Side chain swaps in a minibinder for a nucleotidyltransferase domain protein

The target is a polymerase beta nucleotidyltransferase domain-containing protein from Candidatus Aquicultor secundus, or possibly one domain of it: MVLVREPIKQEITKVCRKYRVEFLALFGSRAAGEARKESDIDLAAFFSRRTSPREELDFFYELVRLFGTDRLDLIVLDRANPLLLKEVALYGVPLFERRKESFDEFIILAIAKYQDTRKNRRFEKELTEEFLEEKKREAV

The starting design is an 82-residue minibinder: MDERLIEAAERAPDAEAKFEAILDILDAGETPSPEAAERILRVAESIDPPPGTEPFYRLFYKYLASRLPGEDYRRRLLELAR

Folding the sequences together gives this model.
């Protein structure tokens, strides 16, 4: 599970501090120790602040340089949907945290957001089921 | 409290299904009776996190402790969160 060597960890810390990242986490098959997807490195960053597209792109290219590959995906969690937040909370392994509690606080936030959005998903499901039941009653 | 939701949680087959079923109960919005809260707590205690997901479920127990009234089962949930 420890996939990042010490010199790279120090460079990750420098870049994450330069871009004021709250945490950076590895997730996906690399975090799980699976080699099925082979080469893609799935990273998730939480800034906990407003960022510009240029700032995020510059950060992404710094990570490409550090990891030595452009087969790298970066998810910006600040704008991610609740299902993706839950996935990162479940399977993410922090490579950098600005504070000791950064990732733990994110886990709680992700659960809370997942809970908060369930009402809308349940409502949409109920409307769909009512529609299908009405179609059954109307169909021949 | 809706008995069908609690029964579904008790029958849930794995950690993710138990997590989802407990959230369904919380979405119902009512304070559970002491009997319902005990059953919910037993479902939470039965979660067997898949490898690598343990931190998520520890923090889920902390989240759940903040959502349920009652000092006794709050204490038990916080023990699971350790």
């Amino acid at each position: 599970m420890v996939l990042v060597r010490e010199p790279i960890k120090q460079e990750i810390t420098k870049v994450c501090r330069k871009y004021r990242v709250e945490f950076l986490a590895l997730f996906g098959s690399r975090a799980a120790g699976e080699a099925r997807k082979e080469s893609d490195i799935d990273l998730a960053a939480f800034f906990s602040r407003r960022t510009s597209p240029r700032e995020e792109l510059d950060f992404f290219y710094e990570l490409v340089r550090l990891f030595g590959t452009d087969r790298l995906d970066l998810i910006v969690l600040d704008r991610a949907n609740p299902l993706l937040l839950k996935e990162v909370a479940l399977y993410g392994v922090p490579l950098f945290e600005r504070r000791k509690e950064s990732f733990d606080e994110f886990i709680i936030l992700a659960i809370a957001k997942y809970q908060d959005t369930r009402k809308n998903r349940r409502f949409e499901k109920e409307l769909t089921e009512e529609f299908l039941e009405e179609k059954k009653r109307e169909a021949v | 409290m809706d008995e069908r939701l609690i029964e579904a949680a008790e029958r849930a087959p794995d950690a993710e299904a138990k997590f989802e079923a407990i959230l369904d109960i919380l979405d119902a919005g009512e304070t559970p009776s002491p009997e319902a809260a005990e059953r919910i707590l037993r479902v939470a205690e039965s979660i067997d996190p898949p490898p690598g997901t343990e931190p998520f479920y520890r923090l889920f127990y902390k989240y759940l402790a903040s959502r349920l009234p009652g000092e006794d089962y709050r204490r038990r949930l916080l023990e699971l969160a350790r």

The site is a helical surface of the target. L90, I107, I108 and I111 form a hydrophobic patch, with K86 and Y91 alongside, and the surface turns polar through Y114 and Q115 toward the positively charged R118 and R122. The binder covers it with helix 2, which mixes acidic and hydrophobic side chains, and helix 4, which is rich in aromatic ones.

All structures and outcomes here are computed, so each change in binding is a prediction rather than a measurement. Each variant is made from, and compared with, the best design so far, called the reference.

How is binding affected by F19→Y? Very negatively, the prediction says. In the reference, F19 on helix 2 rests against the target's K86, I111 and Y114. Tyrosine adds only a hydroxyl, but that group needs room and a hydrogen-bonding partner, and it may find neither here. The variant has no reliable binding pose in which to check this. F19 stays.

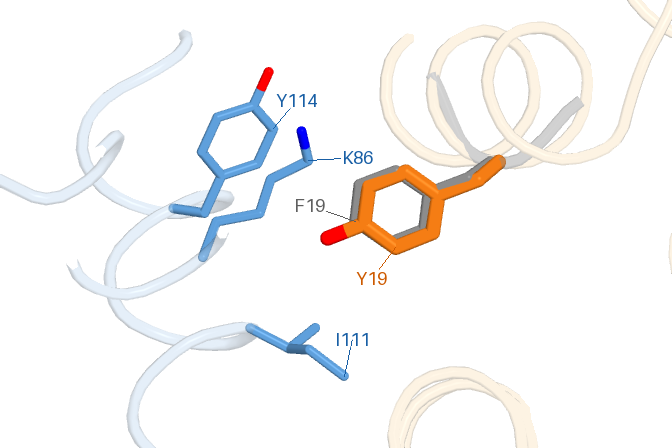
F19→Y laid onto the reference pose near K86, I111 and Y114, with the old side chain gray, the new one orange and target residues blue. Only one of the repeated predictions is pictured each time, with dashes for its possible hydrogen bonds; the text follows the consensus of the predictions, so the two can differ.

Should R67→Q be avoided? No, it gives predicted binding a large boost. This helix 4 position only grazes the target's Q115, before and after, so the contacts don't explain the gain. One possibility is that arginine's bulky guanidinium group is awkward at the rim of the interface. The variant becomes the reference.

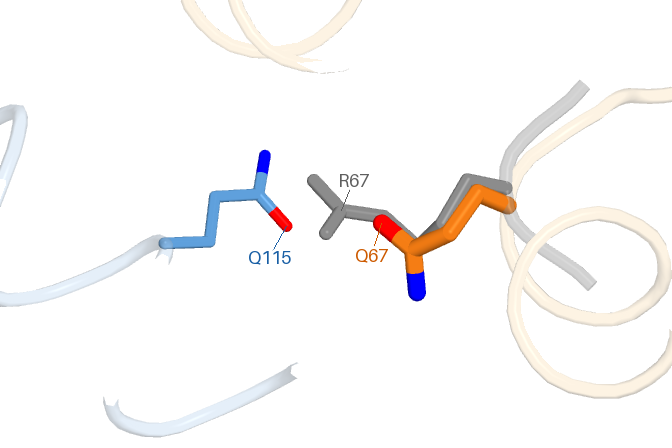
R67→Q beside the target's Q115.

Could F60→I give the binder a tighter hold on the target? No, the modelled hold is far looser. F60 on helix 4 lies against the target's I111, and with isoleucine the binder cannot be placed with confidence. Both side chains are hydrophobic, which suggests that the reach or flat shape of the ring matters. The reference keeps F60.

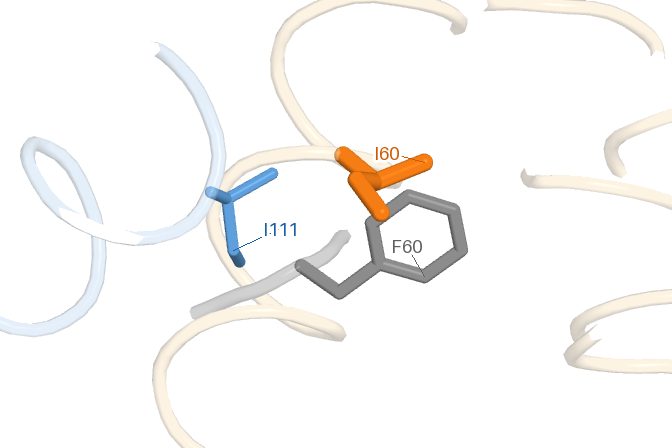
F60→I laid onto the reference pose, with the target's I111.

What does L26→A do to binding? It improves it, according to the prediction. In the reference, L26 on helix 2 makes only glancing contact with the target's Q115, and alanine does the same. The contacts offer no clear cause, though alanine favors a helix and leaves less greasy surface beside a polar residue. This swap joins R67→Q in the new reference.

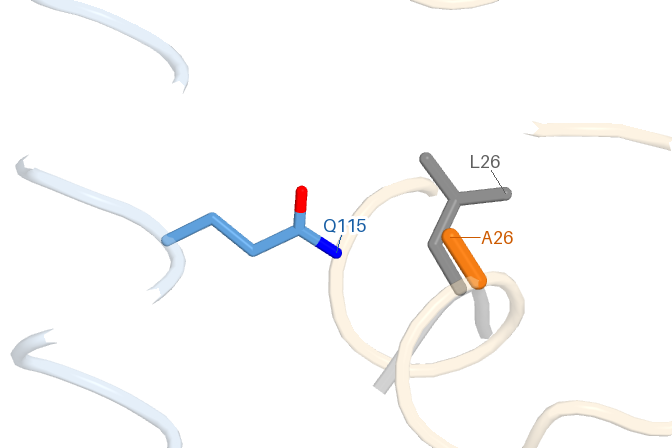
L26→A beside the target's Q115.

Is L23→P a swap to avoid? Yes, predicted binding drops sharply. L23 on helix 2 nestles against the target's Y114, Q115 and R118, whereas proline reaches only Q115. The binder's D27 and Y63 also lose their hydrogen bonds to Q115, and a new salt bridge from its E20 to the target's R121 does not make up the difference. Proline lacks the backbone NH that a helix relies on, so it probably disturbs its neighbors too. L23 is retained.

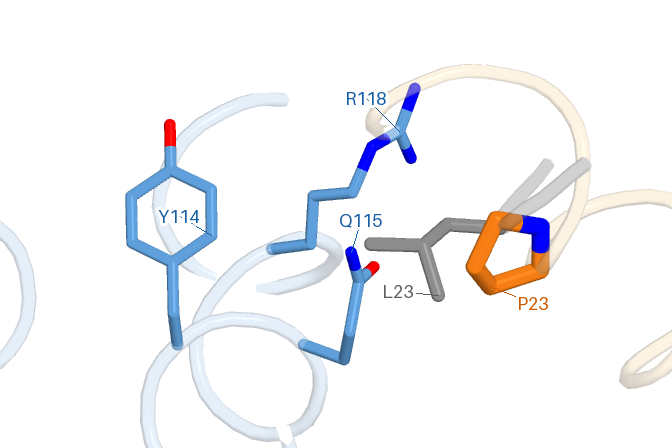
L23→P with the target's Y114, Q115 and R118.

Could F56→D tighten the binder's grip? No, the computed grip is much weaker. F56 on helix 4 sits among the target's K86, A89, L90 and I111. With aspartate the binder adopts a different pose, in which the new side chain merely brushes the target's Y61. Burying a charge in this largely nonpolar spot is likely too costly, even with a lysine nearby. The swap is dropped.

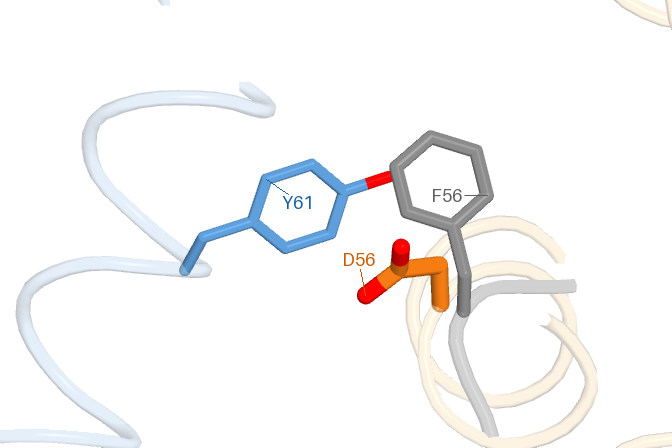
F56→D with the target's Y61, the old binder laid onto the new pose.

How does binding respond to G52→Y? It is predicted to fall steeply. G52 lies in the loop just before helix 4 and scarcely meets the target's L90. The variant yields no trustworthy pose, so the cause is uncertain. The loop may need backbone angles that come easily only to glycine, or it may have no space for a ring. G52 remains.

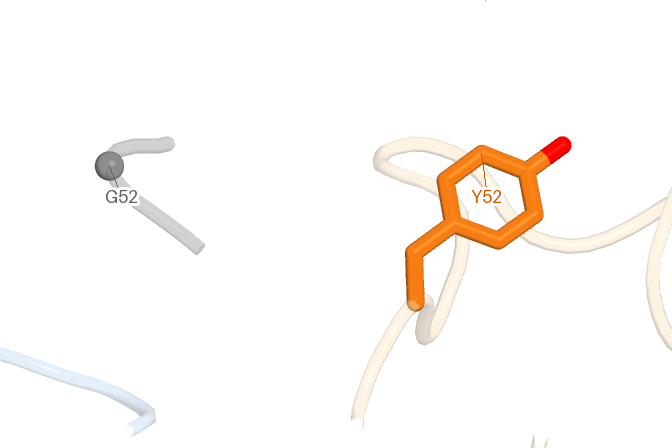
G52→Y laid onto the reference pose, with no target residue close enough to be drawn.

Should a designer steer clear of Y63→L? Yes, modelled binding is far weaker. In the reference, Y63 on helix 4 lies across the target's I111, A112 and Q115 and forms a hydrogen bond with Q115. Leucine is shorter and has no polar tip, so it plausibly cannot serve both roles, although its pose is too uncertain to tell. The reference is unchanged.

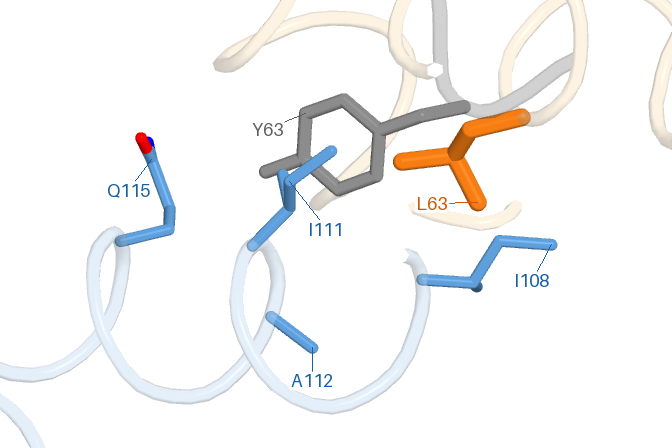
Y63→L with the target's I108, I111, A112 and Q115.

Might T53→F give a tighter hold? No, the hold is expected to be much looser. T53, at the start of helix 4, leans on the target's L90 and Y91. Phenylalanine keeps those partners, and the binder's F56 even gains contact with the target's I107, so the contacts don't account for the loss. A large ring may suit the first turn of this helix less well than a small polar group. T53 stays.

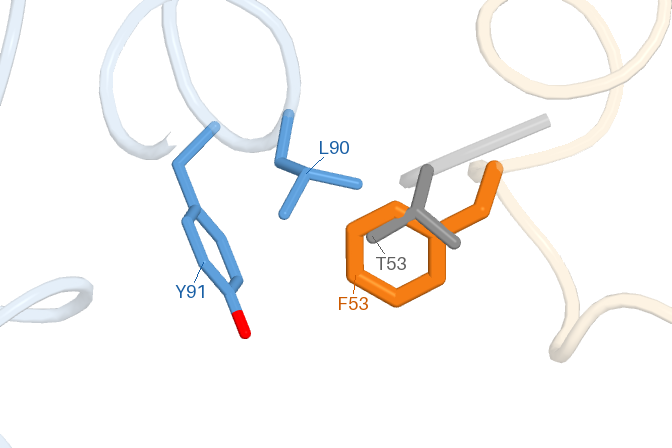
T53→F beside the target's L90 and Y91.

How is binding affected by Y63→A? Negatively, and by a wide predicted margin. Alanine hardly reaches the target's I111 and gives up tyrosine's packing against A112 and Q115, along with the hydrogen bond. Elsewhere, the binder's F19 comes off I111, its D27 loses a hydrogen bond to Q115, and its E16 ends up near the target's E87, another negative charge. Y63 seems to help seat helix 2 as well as its own helix, and it is kept.

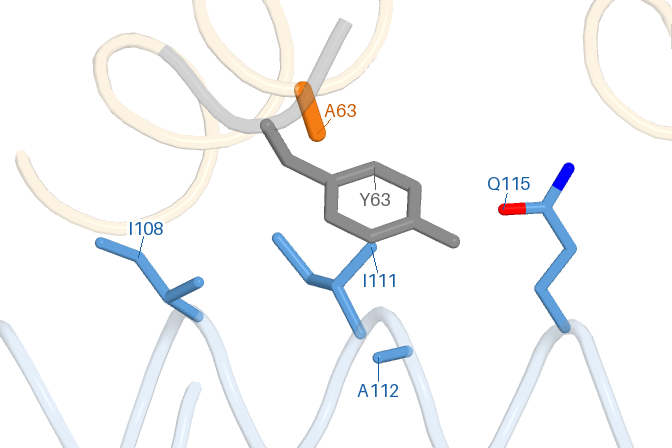
Y63→A with the target's I108, I111, A112 and Q115.

Should F60→A be avoided? Yes, computed binding takes a large fall. Where the ring presses on the target's I111, alanine's methyl group only skims it. The binder's D27 gains packing against the target's Q115, but its F19 loses contact with K86. Removing the ring probably leaves a gap in the hydrophobic center of the interface. The variant is set aside.

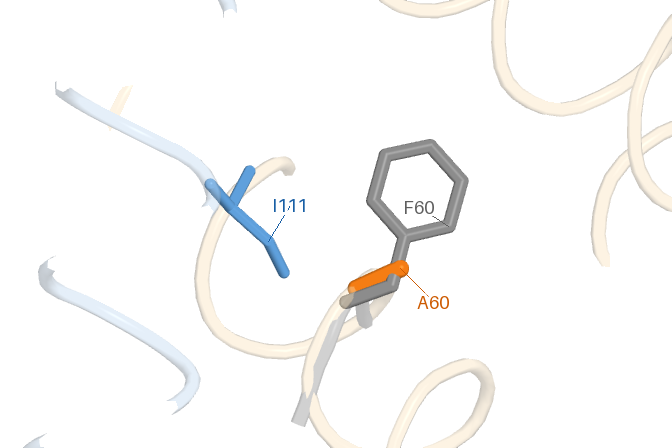
F60→A beside the target's I111.

Could A26→V strengthen the hold on the target? No, the predicted hold stays similar. Valine, like alanine, is only just in touch with the target's Q115. Given the earlier result for leucine, this edge position appears to favor a small side chain without requiring the smallest. The reference keeps A26.

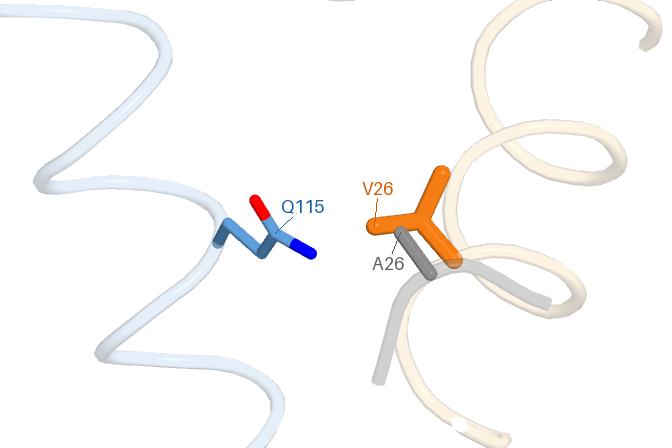
A26→V beside the target's Q115.

What effect does T53→I have on binding? A negative one in the prediction, though milder than that of phenylalanine. Isoleucine meets the target's L90 and Y91 just as threonine does, so again the contacts give no reason. It shares threonine's branched shape but is larger and lacks the hydroxyl. Both swaps here are consistent with a need for small size, polarity or both. T53 is retained.

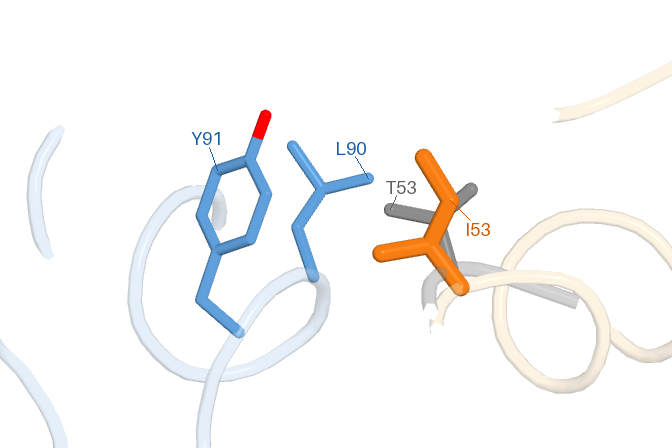
T53→I beside the target's L90 and Y91.

Is F60→L one to avoid? Yes, binding is expected to drop a long way. Leucine makes only marginal contact with the target's I111, and the binder's F19 loses its packing on that residue too. Isoleucine, alanine and leucine all fall well short of phenylalanine, which strengthens the inference that this spot needs the size and shape of a ring. F60 stays.

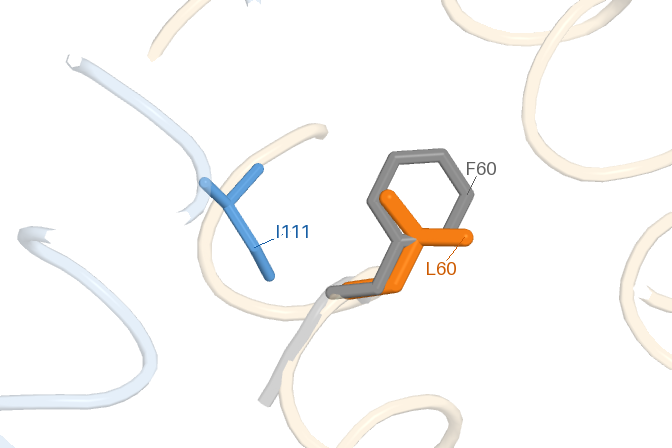
F60→L beside the target's I111.

Could Q67→K give the binder a firmer grip? No, the modelled grip is about the same. Glutamine grazes the target's Q115, while lysine makes no lasting contact with the target. Lysine restores a positive charge at no evident cost, so charge alone is unlikely to explain the earlier gain from replacing arginine. Q67 carries forward.

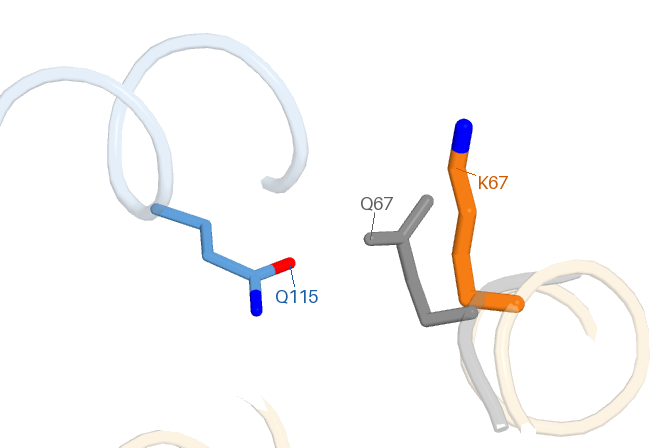
Q67→K with the target's Q115.

How does Y63→Q affect binding? Negatively, though the predicted loss is smaller than with leucine or alanine. Glutamine still lies against the target's I111 but loses tyrosine's contacts with A112 and Q115, including the hydrogen bond. As with alanine, the binder's F19 leaves I111 and its E16 approaches the target's like-charged E87. A long side chain with a polar end may be a partial stand-in for tyrosine. Y63 remains.

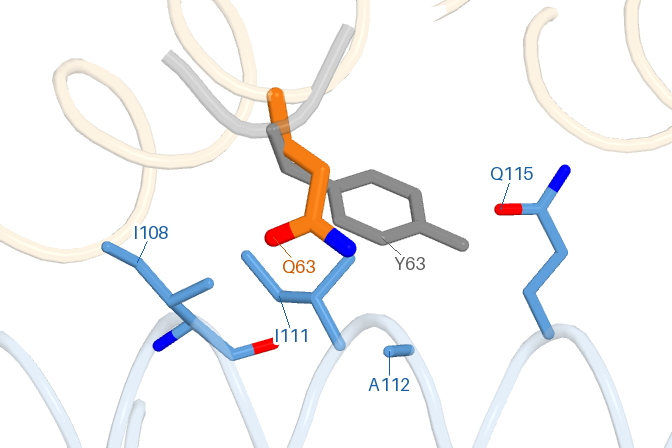
Y63→Q with the target's I108, I111, A112 and Q115.

Should L23→F be ruled out? Not necessarily; it is predicted to be neutral. Phenylalanine keeps leucine's contacts with the target's Y114, Q115 and R118 and also reaches I111, while the binder's F19 loses its own contact with I111. The gain and the loss may simply cancel. With no clear advantage on offer, the reference keeps L23.

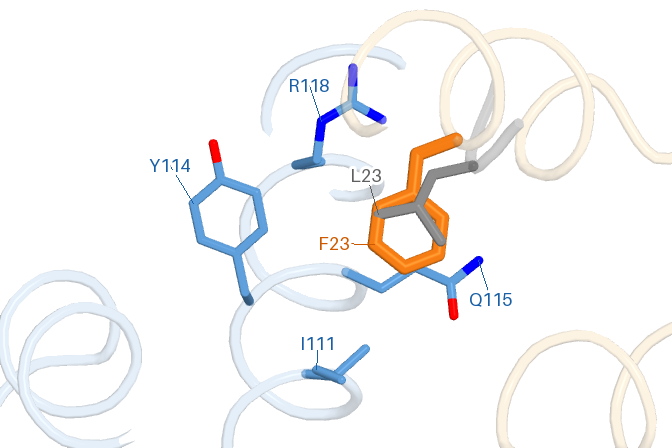
L23→F with the target's I111, Y114, Q115 and R118.

Could F56→L give the binder a tighter hold? No, the computed hold is far looser. The ring of F56 spans the target's K86, A89, L90 and I111, and with leucine no dependable pose emerges. Since both aspartate and leucine do poorly here, avoiding a charge seems insufficient, and the broad aromatic surface is probably what counts. F56 stays.

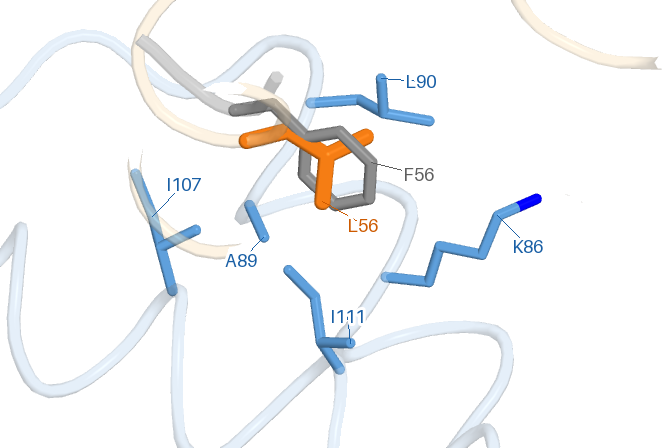
F56→L laid onto the reference pose, with the target's K86, A89, L90, I107 and I111.

The best design overall carries L26→A + R67→Q. It has a confidently modelled interface and is predicted to bind far better than the starting design.

Its sequence is: MDERLIEAAERAPDAEAKFEAILDIADAGETPSPEAAERILRVAESIDPPPGTEPFYRLFYKYLASQLPGEDYRRRLLELAR

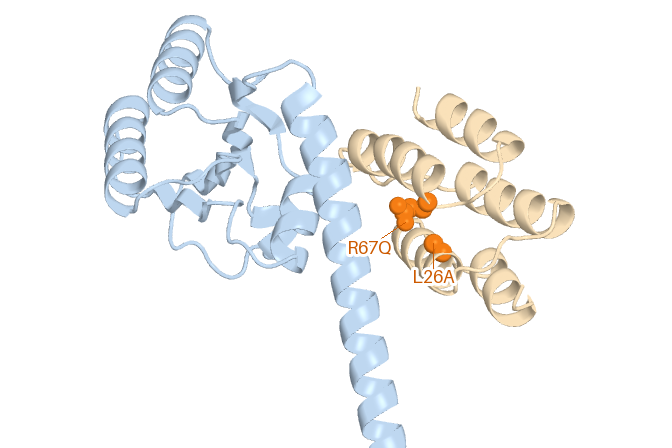
The whole final complex, with the target pale blue, the binder pale orange and the side chains from L26→A + R67→Q as orange spheres.

For this target, the predictions favor aromatic side chains gathered around its I111. On the binder, that means phenylalanine at 19, 56 and 60, and tyrosine at 63, where it can also hydrogen bond to the target's Q115. Position 23 accepts leucine or phenylalanine against the target's Y114, Q115 and R118. The binder's Y57, L59 and K62 extend the packing toward the target's L90 and I108, though no variant tests them.

Acidic binder residues, also untested, flank this core in the model. E16 pairs with the target's K86, E20 with R118, and D24 and D27 with both R118 and R122. E20 and D27 also form hydrogen bonds to the target's Y114 and Q115, respectively.

The predicted gains lie at the binder's rim, with alanine or valine preferred over leucine at 26, and glutamine or lysine over arginine at 67. The predictions also favor keeping the small G52 and T53 at the entrance to helix 4. They argue against a hydroxyl on F19, a proline at 23, and trading the rings at 56, 60 or 63 for smaller side chains, even hydrophobic ones.